Target: DUF2087 domain-containing protein, Chloroflexota bacterium: MATRSGLTTGTSRIVARMQRPKGNDVRRATFDGPPELAAFFRNGRLETIPAARDRRQAVLAHLAERFEPGREYGEDEVNRILQGVHADHATLRRYLIDAGLLRRERGVYRRA

Starting antibody Fv, heavy chain (H:) and light chain (L:), each numbered sequentially: VH: EVQLQQSGAELVRPGASVKLSCTASGFTYIFSNMHWVKQRPEQGLEWIGRIAPLFDYTEYDPSFQGKATITADTSSNTAYLELSSLTSEDTAVYYCTRIRSPRSIRFDYWGQGTSVTVSS VL: DIQMTQSPASLSASVGETVTITCRASGNINNYLAWYQQKQGKSPQLLVYNANNLKDGVPSRFSGSGSGTQYSLKINSLQPEDFGSYYCQHISYTTGFTFGGGTKLEVK

Here is the predicted structure of the unmutated complex.
């Protein structure tokens, strides 16, 4: 009987017939999110900001989910949330604004 | 706002193949998952698989491996579901659907469905 | 992967009654569960996500509850527009995207 994981060597937990998870299997095993993004994270923190614009947009969109639509945030609160994700929170905040995923007006941030 | 438009009804013979399409609009990037769901007449919903085109990643329920092939054309924001070696068990409505949020997973957006009838 | 057992398969009820539909998971799903309504000839529509969060615009007579392996959808004071089919679904990138078998809610 085939299962969702049933076409594997018996040690894989999620395997599609035509593809395998990329990168470090430990990262994939501990990543809570889409498997295709796991290579950019380690222990729940962003390890790599992709250089390619479209891949960076995808990672940033995943991170933007930490901000509730319709809620207003002060800069200190935004920084605190992003510090939980990556050491360079200022760069990450700038990327989120440049990507159109956060908006800032007069020191108030909103999820775009 | 996100809208999913699916291709029209198909009447096909056993043993043939069919390729269904689902075009997204109101969406500015392609990293989001596109999922496919099957519903046989008077039956429940079955998840088929998903594609993440930006990462060339597909995933299938084991019961659809060898039956279904999911692909995408990023330039047209279109995902495809191809069904091969059709039998009467493949007669169903097929939906494309997308989640709103990778952290709060639920299928918020559904296409209107495509009816496939496999008949001799 | 997680298996979902939904009950009852069909249910007859009158307008004004309160009904409860249940889903049991084969293992702990940590509230990663959604409920959908499907009217005949239409696409499914999300009602509840994360087990107990009502989607915006869904009437407050709908409520989701449960934890661990046991979850329920309750419809208080049933209205004519509530008749149709209902599905639960476990949603996880690691343990699957599995629907329950469905419940057809019919007018008595």
């Amino acid at each position: 009987m085939a299962t969702r994981s049933g076409l594997t060597t018996g040690t894989s937990r999620i395997v599609a017939r035509m593809q395998r998870p990329k990168g470090n299997d430990v990262r994939r095993a501990t990543f809570d999110g889409p498997p295709e993004l796991a290579a950019f994270f380690r222990n729940g923190r962003l390890e790599t900001i992709p250089a390619a614009r479209d891949r960076r947009q995808a990672v940033l969109a995943h991170l933007a989910e930490r901000f509730e639509p319709g809620r207003e945030y002060g800069e200190d609160e935004v920084n605190r949330i992003l510090q939980g994700v990556h050491a360079d929170h200022a760069t990450l905040r700038r990327y989120l604004i440049d990507a159109g995923l956060l908006r800032r007006e007069r020191g108030v941030y909103r999820r775009a | 706002e996100v809208q999913l438009q699916q291709s029209g009804a198909e009447l096909v013979r056993p043993g043939a193949s069919v390729k269904l399409s689902c075009t997204a609009s109101g969406f500015t990037y392609i990293f989001s998952n596109m999922h496919w769901v099957k519903q046989r007449p008077e039956q429940g919903l079955e998840w088929i698989g998903r594609i993440a085109p930006l990462f060339d990643y597909t995933e299938y329920d084991p019961s659809f491996q060898g039956k279904a092939t999911i692909t995408a054309d990023t330039s047209s924001n279109t995902a495809y579901l191809e069904l091969s070696s059709l039998t009467s068990e493949d007669t169903a409505v097929y939906y494309c659907t997308r989640i709103r949020s990778p952290r709060s997973i639920r299928f918020d957006y559904w296409g209107q469905g495509t009816s496939v009838t496999v008949s001799s | 992967d997680i298996q979902m057992t939904q009950s009852p398969a069909s249910l007859s009820a009158s307008v004004g009654e309160t009904v409860t539909i249940t889903c049991r998971a084969s293992g702990n799903i940590n509230n990663y569960l959604a409920w959908y309504q499907q009217k005949q000839g239409k696409s499914p529509q999300l009602l509840v996500y994360n087990a107990n969060n009502l989607k915006d615009g869904v009437p407050s007579r709908f409520s989701g509850s449960g934890s661990g392996t046991q979850y329920s959808l309750k419809i208080n004071s049933l209205q004519p527009e509530d008749f149709g089919s209902y599905y639960c679904q476990h949603i996880s990138y690691t343990t699957g995207f599995t629907f329950g078998g469905g419940t057809k809610l019919e007018v008595k």

Every structure and every effect on binding described here is computed; no laboratory binding measurements stand behind any of it.

### Trial 1: H:Thr58Ala

Is predicted binding lost with H:Thr58Ala? The position sits in CDR-H2, where the threonine only grazes the target's Ala16, Met18 and Gln19.

Prediction: No, it's preserved; the mutant ranks about level, and the template stays as it was.

The pose shifts a little, and the new alanine makes only slight contact with the target's Met18 and Arg20. One small side chain at the edge of the interface replaces another, so little was probably at stake.

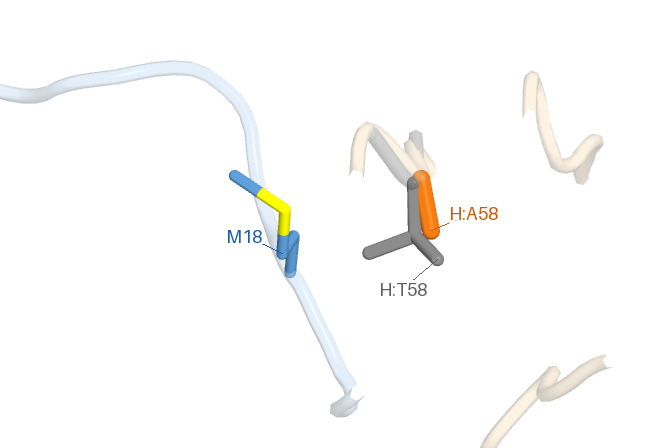
Close-up of H:Thr58Ala near the target's Met18, with the old side chain in gray, the new one in orange and target residues in blue. Throughout, dashed lines are the polar contacts of just the one model drawn; some don't hold up in repeat predictions, and the text doesn't count them.

### Trial 2: L:Tyr93Ile

Is the L:Tyr93Ile mutant expected to bind the target worse? In CDR-L3, this tyrosine lies against the target's Gly33, Pro34 and Pro35.

Prediction: Yes, far worse. The template is unchanged.

The model does not settle on a trustworthy arrangement for the mutant, so its new contacts can't be read. Isoleucine is greasy but not aromatic, and the likely loss is the flat ring that tyrosine offers to the prolines.

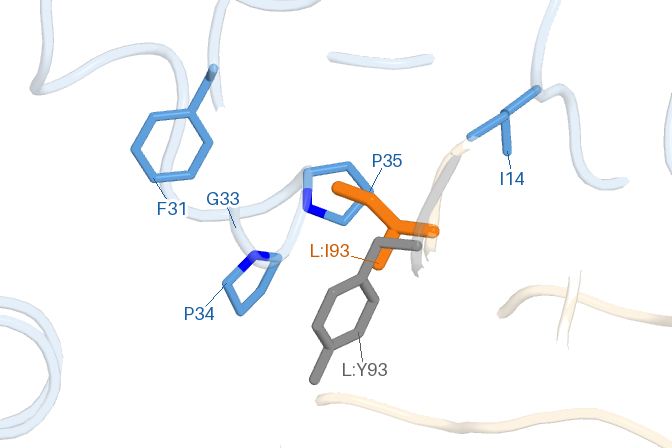
Close-up of L:Tyr93Ile with the target's Ile14, Phe31, Gly33, Pro34 and Pro35.

### Trial 3: L:Gly96Tyr

Does L:Gly96Tyr do anything to predicted binding at all? This CDR-L3 glycine has no lasting contact with the target.

Prediction: Not really, it's neutral. The template carries on as before.

The new tyrosine finds no lasting partner either. The pose shifts, and H:Pro102 loses its contact with the target's Glu65, apparently at little cost. A large side chain seems to add nothing here because it has nothing steady to rest on.

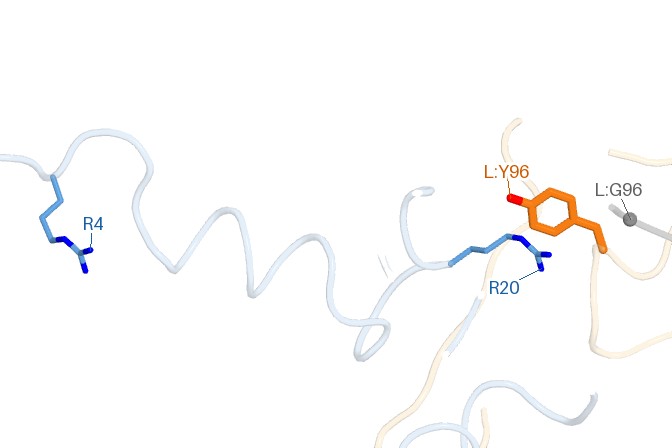
Close-up of L:Gly96Tyr with the target's Arg4 and Arg20.

### Trial 4: H:Phe55Thr

Quick question: does H:Phe55Thr make the binder bind the target better? The phenylalanine, in CDR-H2, nestles among the target's Glu36, Leu37, Phe40, Arg55 and Ala58.

Prediction: No, it binds far worse, and the template keeps its phenylalanine.

The modelled complex is too uncertain to say what the threonine touches. Threonine is smaller and more polar, so it probably can't replace the nonpolar contact that phenylalanine makes with Leu37 and Phe40.

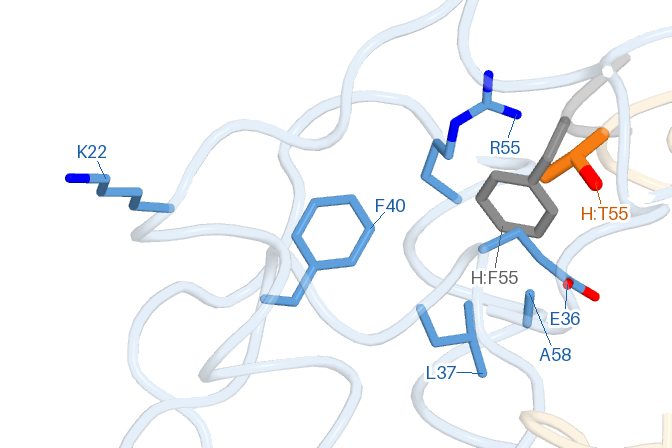
Close-up of H:Phe55Thr with the target's Lys22, Glu36, Leu37, Phe40, Arg55 and Ala58.

### Trial 5: H:Ser101His

Suppose you're deciding whether to order the H:Ser101His mutant. Is it predicted to bind better or worse than the template? The serine is in CDR-H3 and hydrogen-bonds to the target's Glu65.

Prediction: Worse; binding drops, and the template stands.

No dependable pose emerges, so whether histidine keeps any link to Glu65 is unknown. Histidine is much bulkier than serine, and lack of room is a plausible reason.

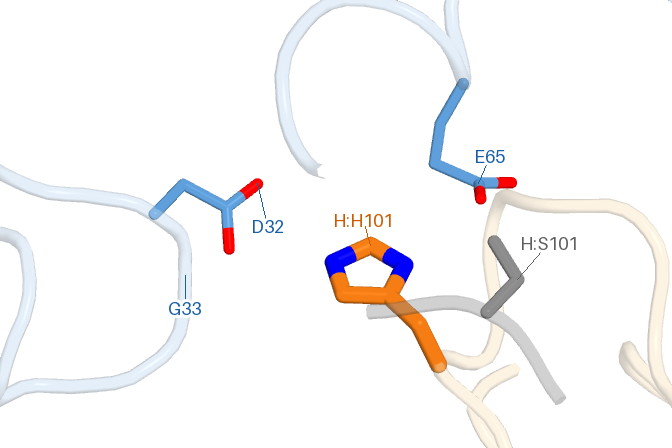
Close-up of H:Ser101His with the target's Asp32, Gly33 and Glu65.

### Trial 6: H:Phe55Tyr

Relative to the template, is the H:Phe55Tyr mutant a tighter or a looser predicted binder? The same CDR-H2 phenylalanine is in play, surrounded by the target's Glu36, Leu37, Phe40, Arg55 and Ala58.

Prediction: Far looser. The template is not replaced.

Again the model gives no clear placement. Tyrosine keeps the aromatic ring and adds only a hydroxyl group, so that polar addition is the natural suspect.

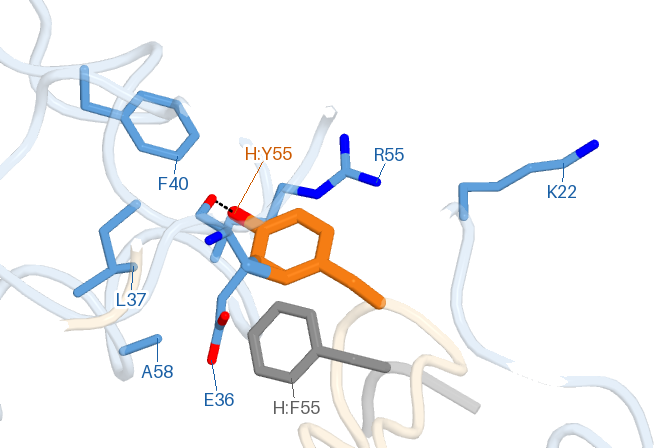
Close-up of H:Phe55Tyr with the target's Lys22, Glu36, Leu37, Phe40, Arg55 and Ala58.

### Trial 7: H:Phe55Met + H:Asp56His + L:Tyr93Ser

Is predicted binding lost with H:Phe55Met + H:Asp56His + L:Tyr93Ser? Two of these residues have familiar jobs: H:Phe55 packs among the target's Glu36, Leu37, Phe40, Arg55 and Ala58, and L:Tyr93 against its Gly33, Pro34 and Pro35. H:Asp56, also in CDR-H2, has no steady partner.

Prediction: Yes, binding declines, and the template remains in place.

With no reliable pose, the three effects can't be separated. Both contacting residues lose their aromatic rings, which may contribute, but the set doesn't show how much each change matters.

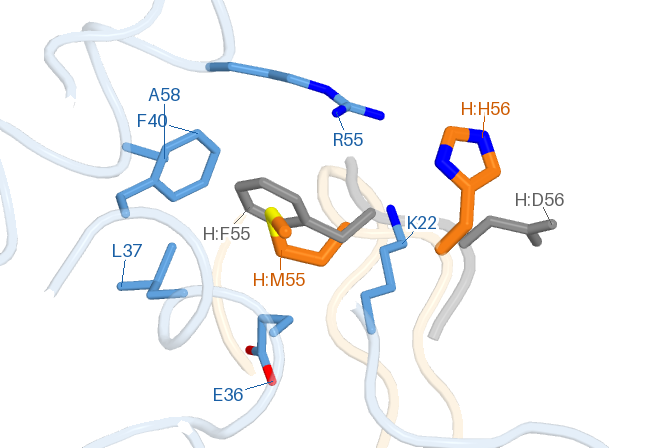
Close-up of H:Phe55Met and H:Asp56His with the target's Lys22, Glu36, Leu37, Phe40, Arg55 and Ala58.

### Trial 8: L:Tyr93Asn

Is the L:Tyr93Asn mutant going to bind the target worse, by prediction? The tyrosine being replaced is the CDR-L3 residue that sits on the target's Gly33, Pro34 and Pro35.

Prediction: Yes, far worse. The template holds.

The predicted structure is too unsure to show where asparagine goes. Asparagine is smaller, polar and not aromatic, so it is probably a poor substitute for a ring resting on prolines.

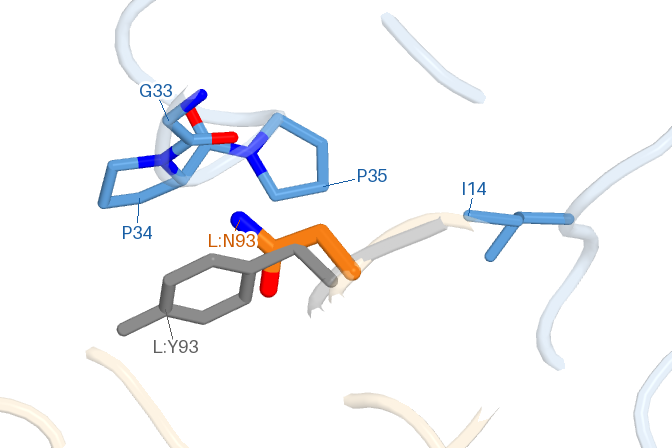
Close-up of L:Tyr93Asn with the target's Ile14, Gly33, Pro34 and Pro35.

### Trial 9: H:Asn33Ser + H:Ala52Ser + H:Pro102Ser

Does H:Asn33Ser + H:Ala52Ser + H:Pro102Ser do anything to predicted binding? In CDR-H1, H:Asn33 just grazes the target's Glu36. In CDR-H2, H:Ala52 packs against that same glutamate. In CDR-H3, H:Pro102 touches the target's Pro34, His62 and Glu65.

Prediction: Yes, it strengthens it by a large margin. This triple mutant becomes the new template.

The pose shifts. H:Ser52 still packs on Glu36 and now hydrogen-bonds to it. H:Ser102 keeps Pro34 and His62, adding a hydrogen bond to His62, while H:Arg103 gains contact with His62. H:Ser33 has no steady contact. The new polar links plausibly help, but the three changes were never tested apart.

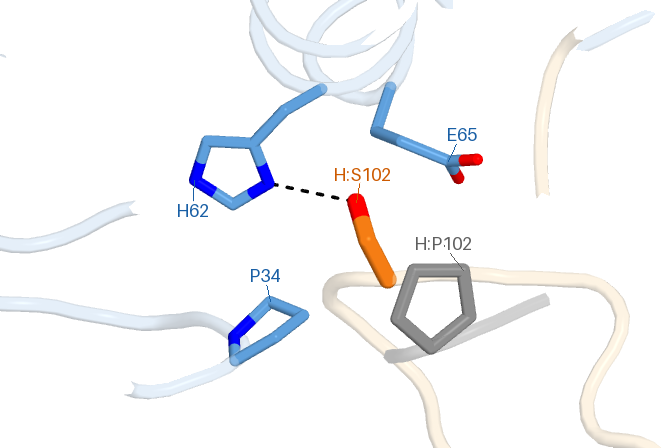
Close-up of H:Pro102Ser with the target's Pro34, His62 and Glu65.

### Trial 10: H:Tyr29Lys + H:Leu54Trp + H:Phe55Asp

Quick question: does H:Tyr29Lys + H:Leu54Trp + H:Phe55Asp make the binder bind the target better? In the current template, H:Tyr29 of CDR-H1 packs on the target's Gln57. H:Leu54 touches the target's Asp54 and Arg55, and its backbone hydrogen-bonds to Arg55. H:Phe55 keeps its place among Glu36, Leu37, Phe40, Arg55 and Ala58.

Prediction: No, it binds far worse, so the template from trial 9 stays.

The mutant's contacts can't be assigned with any confidence. Putting a charged aspartate where phenylalanine met Leu37 and Phe40 is a likely contributor, though the other two changes may share the blame.

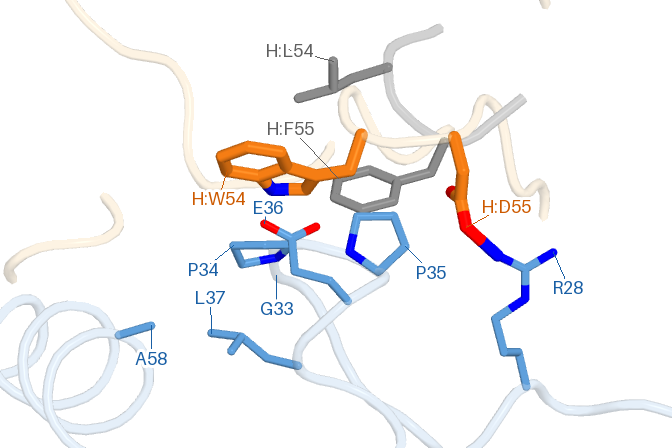
Close-up of H:Leu54Trp and H:Phe55Asp with the target's Arg28, Gly33, Pro34, Pro35, Glu36, Leu37 and Ala58.

### Trial 11: H:Phe55Ile

You're choosing whether to order H:Phe55Ile. Is it predicted to bind better or worse than the template? The phenylalanine's neighbors are still the target's Glu36, Leu37, Phe40, Arg55 and Ala58.

Prediction: Worse, and by a lot; the template is kept.

The model can't place the isoleucine convincingly. Since isoleucine is itself nonpolar, greasiness alone seems insufficient here, and the missing aromatic ring is the likelier problem.

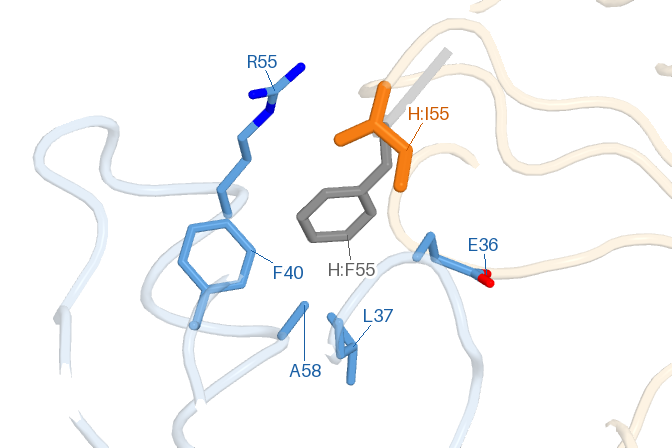
Close-up of H:Phe55Ile with the target's Glu36, Leu37, Phe40, Arg55 and Ala58.

### Trial 12: H:Ile30Val + H:Phe55Tyr + L:Thr94Lys

Relative to the template, is H:Ile30Val + H:Phe55Tyr + L:Thr94Lys a tighter or a looser predicted binder? H:Ile30 in CDR-H1 and L:Thr94 in CDR-L3 have no steady target contacts, while H:Phe55 has its usual five.

Prediction: Looser. The template does not change.

This time the contacts are readable. H:Tyr55 keeps all five neighbors, and its side chain hydrogen-bonds to the backbone of the target's Arg55. H:Val30 packs on Asp54 and Gln57, and the side chain of L:Lys94 hydrogen-bonds to the backbone of Ala29. The pose shifts, however, and H:Arg103 loses its contact with Arg66. On balance these contacts don't explain the drop.

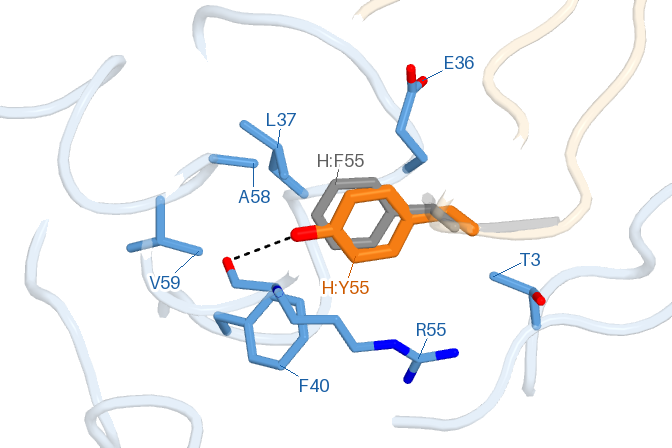
Close-up of H:Phe55Tyr with the target's Thr3, Glu36, Leu37, Phe40, Arg55, Ala58 and Val59.

### Trial 13: H:Phe55Gln

Is predicted binding lost with H:Phe55Gln? The change again removes the ring that packs on the target's Glu36, Leu37, Phe40, Arg55 and Ala58.

Prediction: Yes, binding declines sharply, and the template is retained.

No believable pose comes back. Glutamine is polar and has no ring, so it likely fails to replace phenylalanine's nonpolar packing.

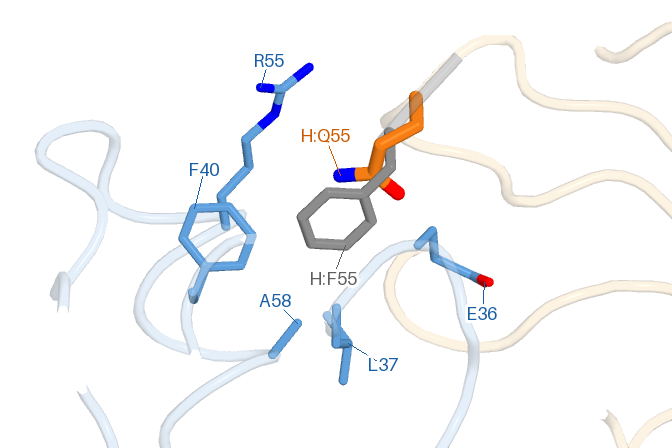
Close-up of H:Phe55Gln with the target's Glu36, Leu37, Phe40, Arg55 and Ala58.

### Trial 14: L:Thr94Trp

Is the L:Thr94Trp mutant expected to bind the target worse? The CDR-L3 threonine has no steady contact to lose.

Prediction: No, about equally well. The template stays put.

Yet the picture changes a good deal. L:Trp94 packs on the target's Pro21, Arg28, Ala29, Phe31 and Pro35, and its backbone hydrogen-bonds to Phe31 and Gly33. The pose shifts, H:Glu59 forms a salt bridge with Arg20, and H:Tyr60 packs on Arg17. Why so many added contacts bring no predicted gain isn't clear from the structure.

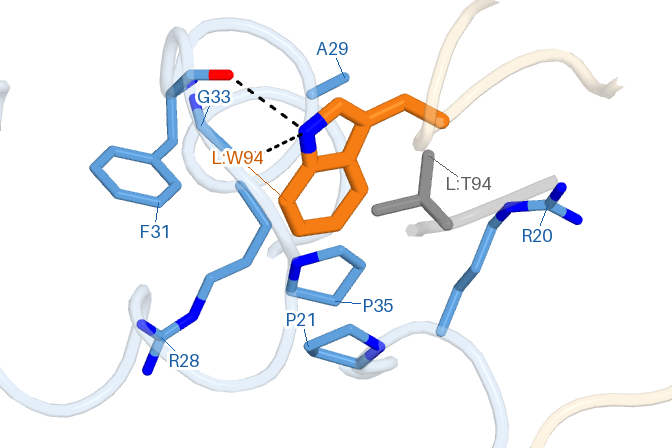
Close-up of L:Thr94Trp with the target's Arg20, Pro21, Arg28, Ala29, Phe31, Gly33 and Pro35.

### Trial 15: H:Ser102Tyr

Does H:Ser102Tyr do anything to predicted binding? This serine, which arrived with trial 9, packs on the target's Pro34 and His62 and hydrogen-bonds to His62.

Prediction: Yes, it weakens it. The template keeps the serine.

The mutant adopts a different pose, in which the tyrosine makes only glancing contact with the target's His62 and Arg66. Its much greater size may be what the original arrangement can't absorb.

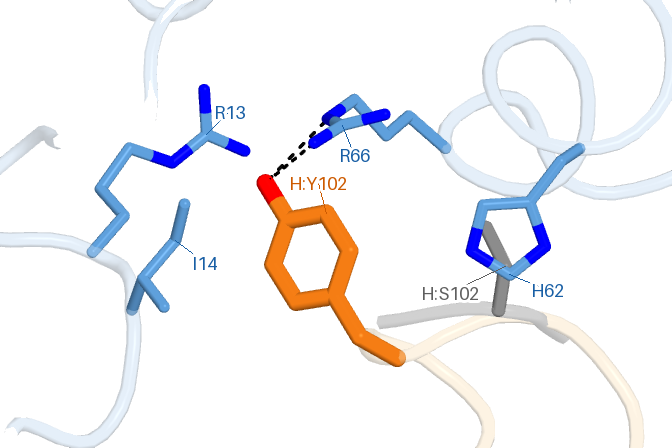
Close-up of H:Ser102Tyr with the target's Arg13, Ile14, His62 and Arg66.

### Trial 16: H:Thr58Trp

Quick question: does H:Thr58Trp make the binder bind the target better? In the present template, the CDR-H2 threonine has no steady target contact.

Prediction: Yes, binding goes up, and the mutant becomes the new template.

H:Trp58 packs on the target's Val15. The pose shifts as well, and the backbone of H:Ser102 now hydrogen-bonds to Glu65. A broad, mostly nonpolar side chain meeting a nonpolar valine is a reasonable explanation for the gain.

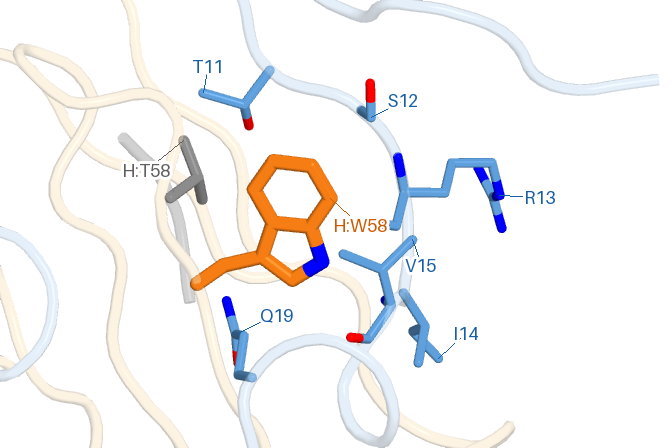
Close-up of H:Thr58Trp with the target's Thr11, Ser12, Arg13, Ile14, Val15 and Gln19.

### Trial 17: H:Tyr29Lys + H:Ser101Lys + L:Tyr93Met

Would you order H:Tyr29Lys + H:Ser101Lys + L:Tyr93Met? In other words, is it predicted to bind better or worse than the template? H:Tyr29 packs on the target's Gln57, H:Ser101 hydrogen-bonds to Glu65, and L:Tyr93 rests on Gly33, Pro34 and Pro35.

Prediction: Worse; binding drops severely, and the template from trial 16 is kept.

The mutant has no pose worth interpreting. Losing the L:Tyr93 ring probably hurts, but the three changes can't be told apart.

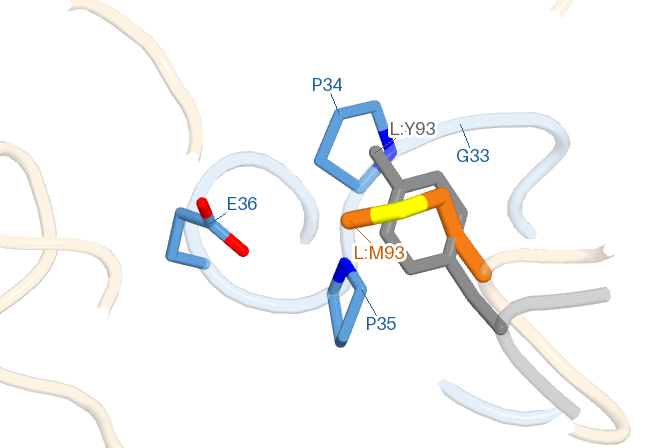
Close-up of L:Tyr93Met with the target's Gly33, Pro34, Pro35 and Glu36.

### The best design, and what this target wants

The overall best by prediction is the mutant from trial 16, which carries H:Asn33Ser + H:Ala52Ser + H:Pro102Ser + H:Thr58Trp and ranks far above the start: VH: EVQLQQSGAELVRPGASVKLSCTASGFTYIFSSMHWVKQRPEQGLEWIGRISPLFDYWEYDPSFQGKATITADTSSNTAYLELSSLTSEDTAVYYCTRIRSSRSIRFDYWGQGTSVTVSS VL: DIQMTQSPASLSASVGETVTITCRASGNINNYLAWYQQKQGKSPQLLVYNANNLKDGVPSRFSGSGSGTQYSLKINSLQPEDFGSYYCQHISYTTGFTFGGGTKLEVK

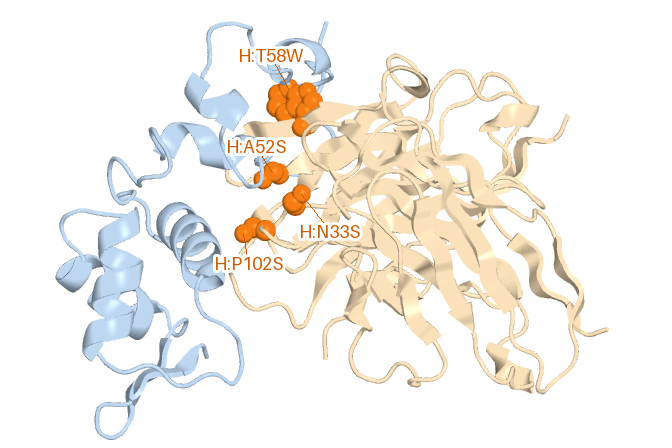
The whole final complex, with the target in pale blue, the binder in pale orange and the side chains that differ from the start as orange spheres.

The predictions favor phenylalanine at H:55, set among the target's Glu36, Leu37, Phe40, Arg55 and Ala58. Threonine, tyrosine, isoleucine and glutamine each rank far worse there when tried alone. Methionine and aspartate appear only in losing combinations. The position seems to want a side chain both aromatic and nonpolar, and even tyrosine is best avoided.

They also favor tyrosine at L:93, facing the target's Gly33, Pro34 and Pro35. Isoleucine and asparagine fail alone, while serine and methionine fail in company, so an aromatic ring looks important.

Near the target's Glu65 and His62, small polar residues do well. Serine at H:101 outranks histidine, and lysine there appears only in a losing set. Serine at H:102 outranks tyrosine; its advantage over the original proline comes bundled with H:Asn33Ser and H:Ala52Ser. In that same bundle, serine at H:52 gains a hydrogen bond to Glu36, a promising but unisolated feature.

At H:58, alanine changes little, while tryptophan, reaching the target's Val15, brings a predicted gain. Large side chains aren't a general remedy, though: at L:94 and L:96, tryptophan and tyrosine respectively leave predicted binding about where it was.

Finally, H:Arg50 pairs with Glu36 and H:Arg103 with Asp32 in the final model. Opposite charges suit both spots, but neither residue was varied, and H:Arg103 also sits close to the like-charged Arg66. The predictions favor holding the two aromatic anchors, keeping H:101 and H:102 small and polar, and looking for gains at the edges.